# Mutations in a minibinder against an IrrE N-terminal-like domain protein

The target was an IrrE N-terminal-like domain-containing protein from Thermaerobacter marianensis.

Target sequence: MERLLQMAATEGILVEYVPLLPSKGLLGLYLRTPHGAAIVLDSSLPANPRLERCVMAEELGHHFTVPVTSTFVACTSATARTSYRRDEARALRWACDHLMPLDQFLQAMREGVSTVEELADYFYVTPWMVHARFRFLPSHLCRCLLLCRELTCLGCPEAA

Starting binder sequence: MEEYNFAIMLAFLIFKRLIRNGGKVDVDEIQVHFTFDHGGDDDDDDEFDSIAELFNAFKEQVQSYLDSSSSSSDDDDDEEEFERLLNQ

All structures and effects on binding described here were computed, and none was tested by experiment.

## Step 1: Q31->N and D45->E

The binder mutations Q31->N and D45->E left predicted affinity about the same, so the starting design remained the running best. On the binder's strand, N31 preserved backbone pairing with target R32, but the shorter amide lost glutamine's hydrogen bonds to R32 and the backbone of target P67, V68 and S70. In helix 2, E45 gave up aspartate's salt bridges to target R81 and R85. New hydrogen bonds from binder H33 to target H62 and E88 may have compensated.

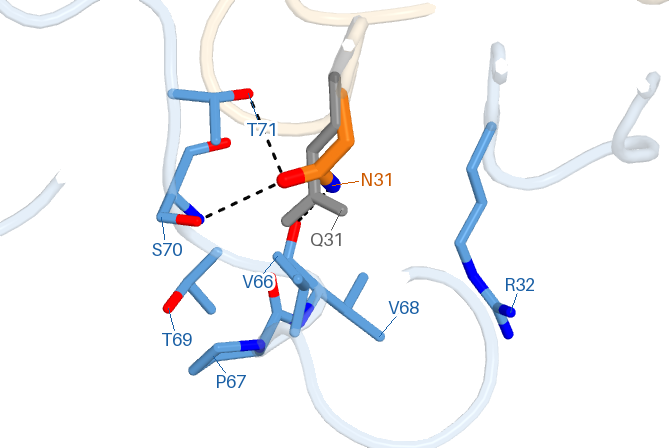
Q31->N beside target R32 and V66 through T71, with the old side chain gray, the new one orange and target residues blue. Throughout, dashed lines are the polar contacts of just the one model drawn; the discussion ignores those that don't recur across predictions.

## Step 2: A11->I and L86->K

With A11->I and L86->K, the binder was predicted to bind better and became the running best. In helix 1, alanine had scarcely reached the target, whereas the larger isoleucine packed against target L20 and L29. In helix 3, K86 retained leucine's contact with target V18 and added a salt bridge to E16, as suits a long aliphatic chain with a charged tip. Either mutation could have supplied the gain.

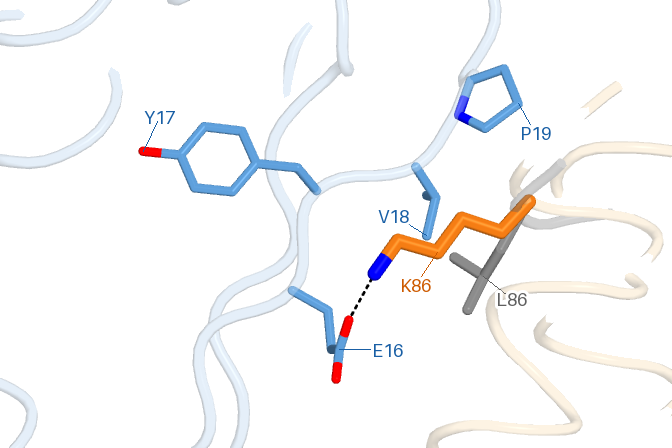
L86->K with target E16, Y17, V18 and P19.

## Step 3: D42->L and E80->A

D42->L and E80->A were together expected to enhance affinity, and both were carried forward. The contacts did not explain this: binder loop residue 42 went from no lasting contact to merely brushing target K24, and residue 80 in helix 3 made no steady contact in either form. Removing negative charge from a very acidic binder may have helped.

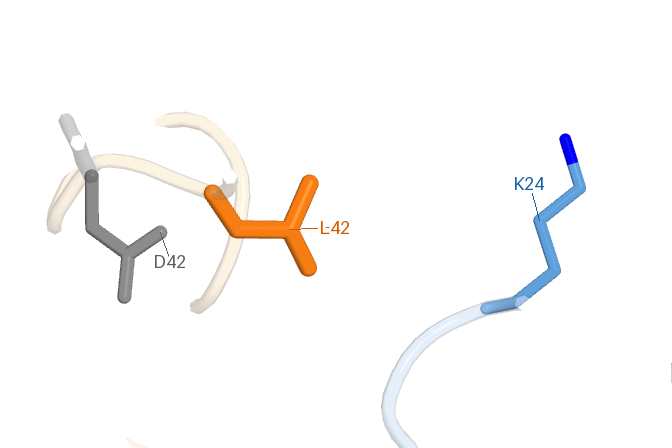
D42->L with target K24.

## Step 4: E3->D, E47->K and F55->M

The design carrying E3->D, E47->K and F55->M was predicted to bind better and replaced the running best. In helix 2, E47 had only grazed target Y84, while the oppositely charged K47 formed a salt bridge with target E88. The other mutations shed contacts: D3 lost the salt bridge to target K24, and M55 kept target F72 but not V73, A74 or C75. The new charge pair was a plausible, though not isolated, source of the gain.

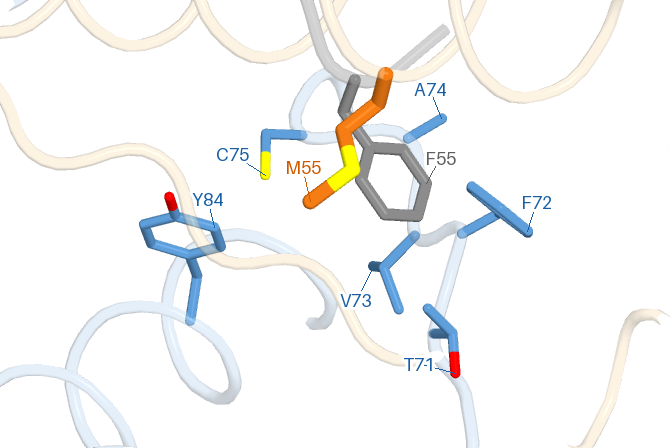
F55->M with target T71 through C75 and Y84.

## Step 5: I11->K and D44->E

I11->K and D44->E were expected to reduce affinity sharply and were discarded. K11 lost isoleucine's packing against target L20 and L29, a nonpolar patch poorly suited to a charge. In helix 2, E44 lost aspartate's salt bridge to target R85. Binder Y4 also left target L21, K24 and L26, while binder F6 met L20, L26 and L29, suggesting that helix 1 had shifted.

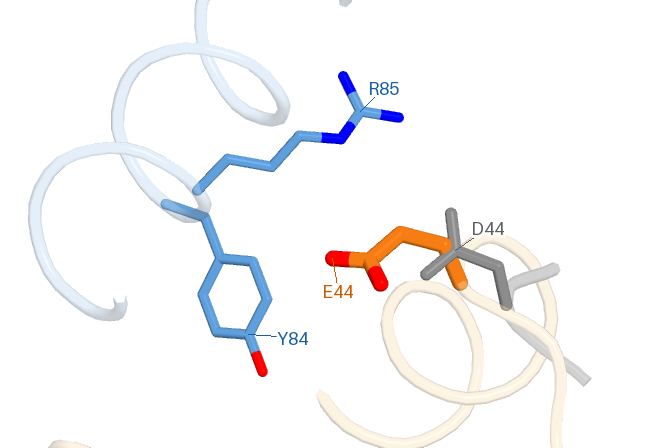
D44->E with target Y84 and R85.

## Step 6: Y4->F and F55->M replaced by M55->T

Predicted binding was essentially unchanged by Y4->F and M55->T, and neither was kept. In helix 1, F4 packed against target L21, K24 and L26 just as tyrosine had, so the hydroxyl appeared dispensable. T55, like methionine, touched target F72, suggesting that a smaller side chain sufficed there.

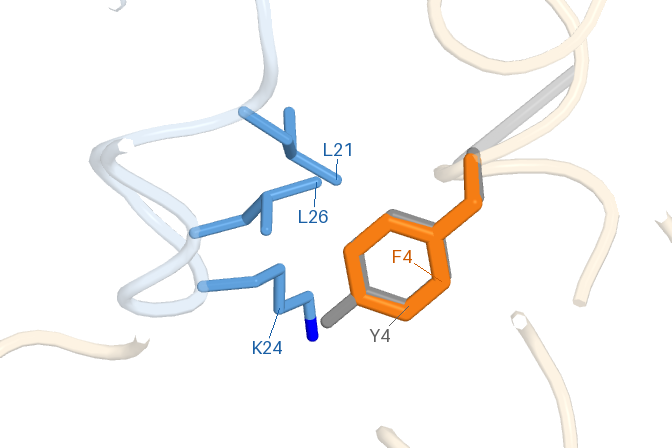
Y4->F with target L21, K24 and L26.

## Step 7: G23->N and H38->E

The variant with the loop mutations G23->N and H38->E was predicted to bind worse and was set aside. N23 preserved glycine's backbone hydrogen bond to target H35. E38 still touched target W128 but lost histidine's hydrogen bond to E58 and its packing against E58 and L92. The salt bridge from binder K47 to target E88 also disappeared. A carboxylate near these target glutamates was probably unfavorable, although a cost from replacing glycine could not be excluded.

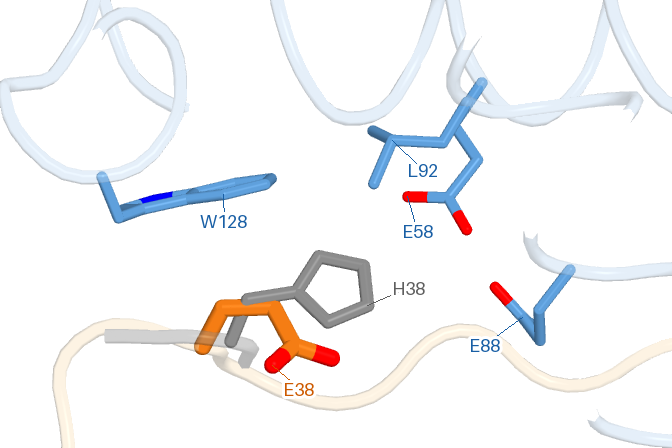
H38->E with target E58, E88, L92 and W128.

## Step 8: D3->P and F6->L

D3->P and F6->L were expected to enhance affinity, giving a new running best. The contacts offered little explanation. P3, like aspartate, only skimmed target L21, and L6 brushed target P19 where phenylalanine had made no stable contact. Binder Y4 even lost target K24 and L26. Proline is often accommodated in a helix's first turn and may have suited the start of helix 1.

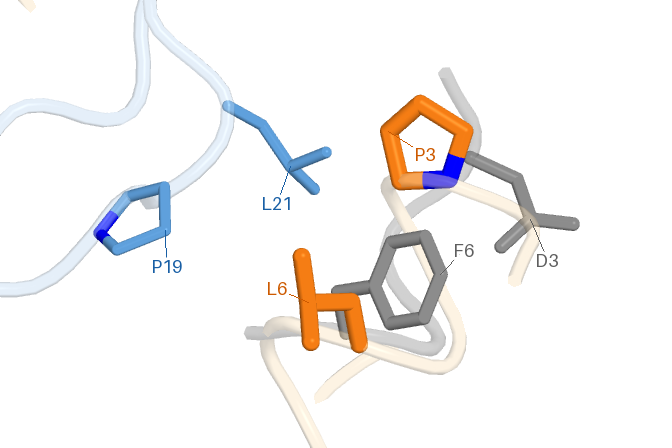
D3->P and F6->L with target P19 and L21, with the old binder superposed on the new pose.

## Step 9: H38->K and I51->S

H38->K and I51->S made no clear difference to expected affinity, and the running best stood. K38 replaced histidine's hydrogen bond to target E58 with a salt bridge and stayed against W128, but lost the contact with L92 and the backbone hydrogen bond to W128. In helix 2, the small S51 gave up most of isoleucine's packing on target Y84. The added charge pair may have balanced these losses.

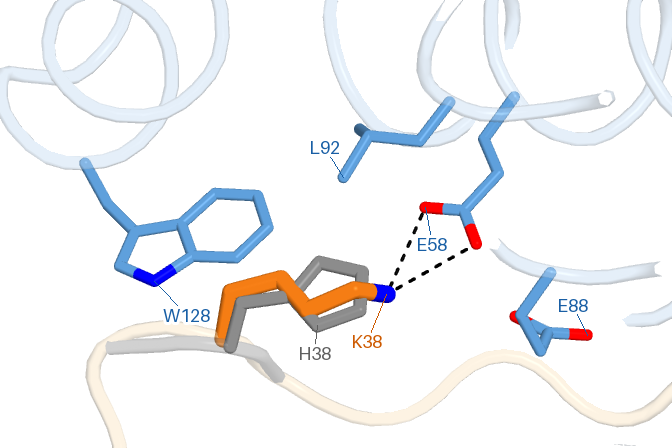
H38->K with target E58, E88, L92 and W128.

## Step 10: I11->L and F48->T

Introducing I11->L and F48->T was expected to reduce affinity, so neither was retained. L11 stayed on target L29 but exchanged L20 for L31. In helix 2, F48 had lain against target C75, R81, Y84 and R85, whereas T48 packed only on R81 and hydrogen-bonded to R85. That bond probably could not replace a broad aromatic surface, though the mutation at 11 may also have contributed.

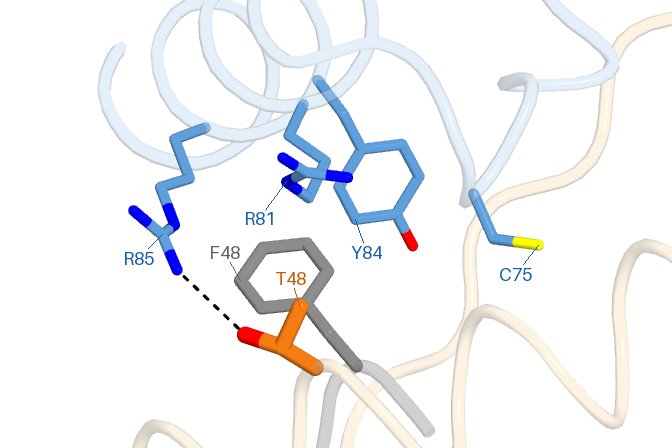
F48->T with target C75, R81, Y84 and R85.

## Step 11: G22->A and H38->K

Combining G22->A with H38->K gave a design predicted to bind worse, which was not pursued. A22 packed against target H35, which glycine had hardly touched. K38 formed salt bridges to target E58 and E88 but again lost L92 and the backbone hydrogen bond to W128. Binder A7 and I11 lost target L20, and binder I19 lost target H35. Because K38 had appeared in a neutral pair in step 9, the loop may have needed glycine's flexibility at 22, but this was not tested alone.

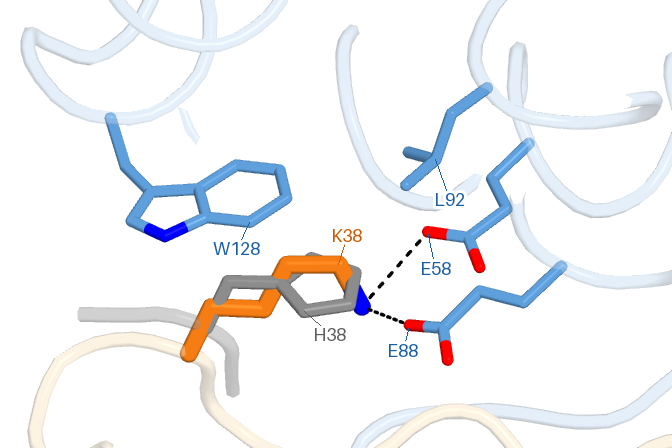
H38->K with target E58, E88, L92 and W128.

## Step 12: L6->E and I11->T

After L6->E and I11->T, the binder was predicted to bind about as well as the running best, which was retained. E6 lost only a marginal contact with target P19. T11 kept target L29 but not L20, while binder Y4 regained target K24 and L26. Threonine, uncharged and beta-branched like isoleucine, seemed an adequate substitute in this combination.

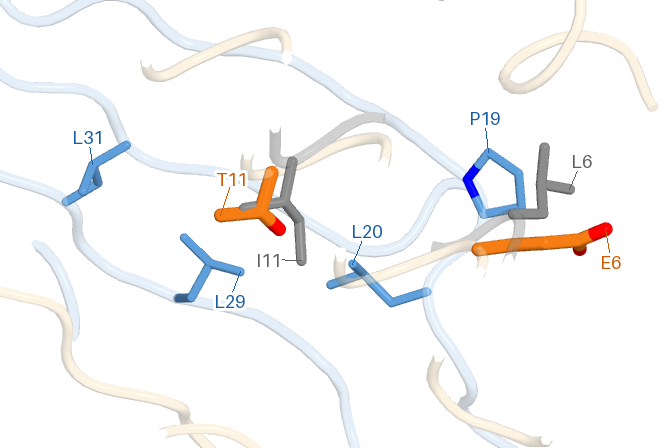
L6->E and I11->T with target P19, L20, L29 and L31.

## Step 13: L42->V and A52->E

Expected affinity barely moved with L42->V and A52->E, and neither was adopted. Both positions remained peripheral, which probably explained their tolerance. V42 grazed target K24 and G25, much as leucine had grazed K24. In helix 2, E52 remained in only faint contact with target C75 and also brushed T76.

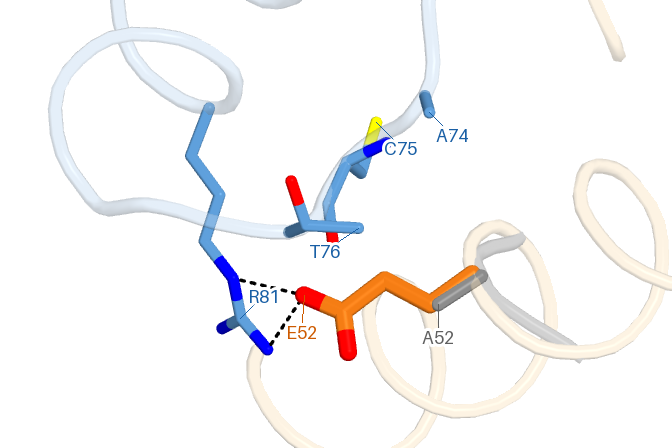
A52->E with target A74, C75, T76 and R81.

## Step 14: P3->F, Q31->E and K47->S

P3->F, Q31->E and K47->S were jointly expected to reduce affinity and were dropped. The bulkier F3 gained packing on target L21 and K24. E31 maintained backbone pairing with target R32, but its side chain packed on S70 instead of R32. S47 lost the salt bridge to target E88. This loss agreed with the proposed value of K47 in step 4, although the other mutations could have shared the cost.

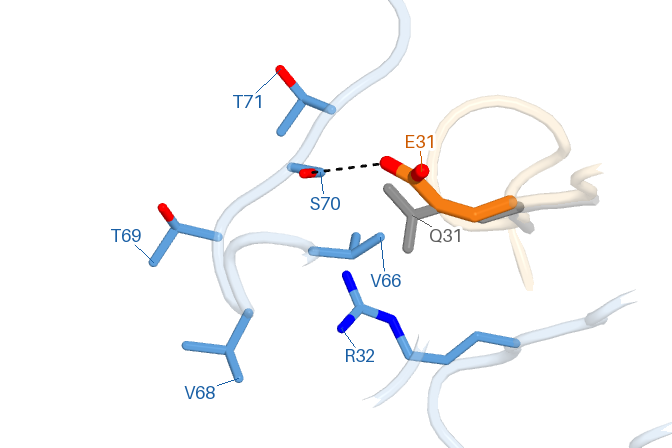
Q31->E with target R32, V66 and V68 through T71.

## Step 15: A7->V and K24->G

The binder bearing A7->V and K24->G was predicted to bind worse, leaving the running best in place. V7 touched target L20 as alanine had, but binder I11 lost that contact. In the loop, G24 gained a backbone hydrogen bond to target H35, which lysine had scarcely touched. The binder's strand also lost packing on target D87 and E58. Valine may have crowded helix 1, or glycine may have loosened the loop.

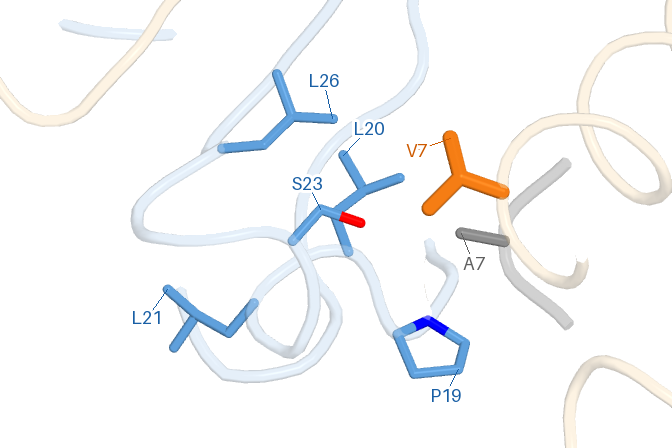
A7->V with target P19, L20, L21, S23 and L26.

## The final design and what the target favors

The best design came from step 8 and was predicted to bind far better than the start, with a confidently modeled interface. It carried E3->P (by way of aspartate), F6->L, A11->I, D42->L, E47->K, F55->M, E80->A and L86->K.

Final binder sequence: MEPYNLAIMLIFLIFKRLIRNGGKVDVDEIQVHFTFDHGGDLDDDDKFDSIAELMNAFKEQVQSYLDSSSSSSDDDDDEAEFERLKNQ

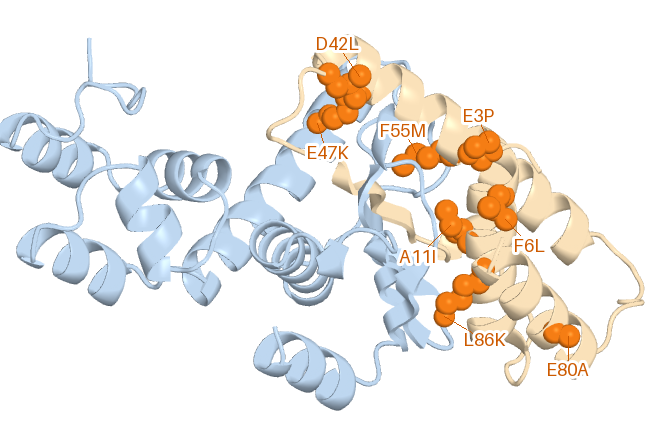
The whole final complex, with the target pale blue, the binder pale orange and side chains that differ from the start as orange spheres.

The predictions favored a binder strand, residues 31 to 37, paired through its backbone with target residues between G25 and R32. Nonpolar side chains flanked it: binder L10, I11, I14 and L18 covered target V18, L20, L29, V40 and L31, while binder V27, I30 and F58 met target F72. Among the varied positions, the models favored a small residue at 7, an uncharged, beta-branched one at 11, and a broad aromatic at 48 against target R81, Y84 and R85.

Polar positions were best matched to the local target charge: aspartates at binder 44, 45 and 49 near target R81 and R85, lysine at 47 facing E88, and lysine at 86 facing E16. Histidine at 38 suited target E58, L92 and W128, and lysine offered no predicted advantage. Binder positions 6, 42, 52 and 55 appeared permissive.

The predictions argued against a charge at 11, an acid at 38, a small side chain at 48, loss of the lysine at 47, and replacement of the loop glycines at 22 and 23. Each of these was seen only alongside other mutations, so its individual cost remained an inference.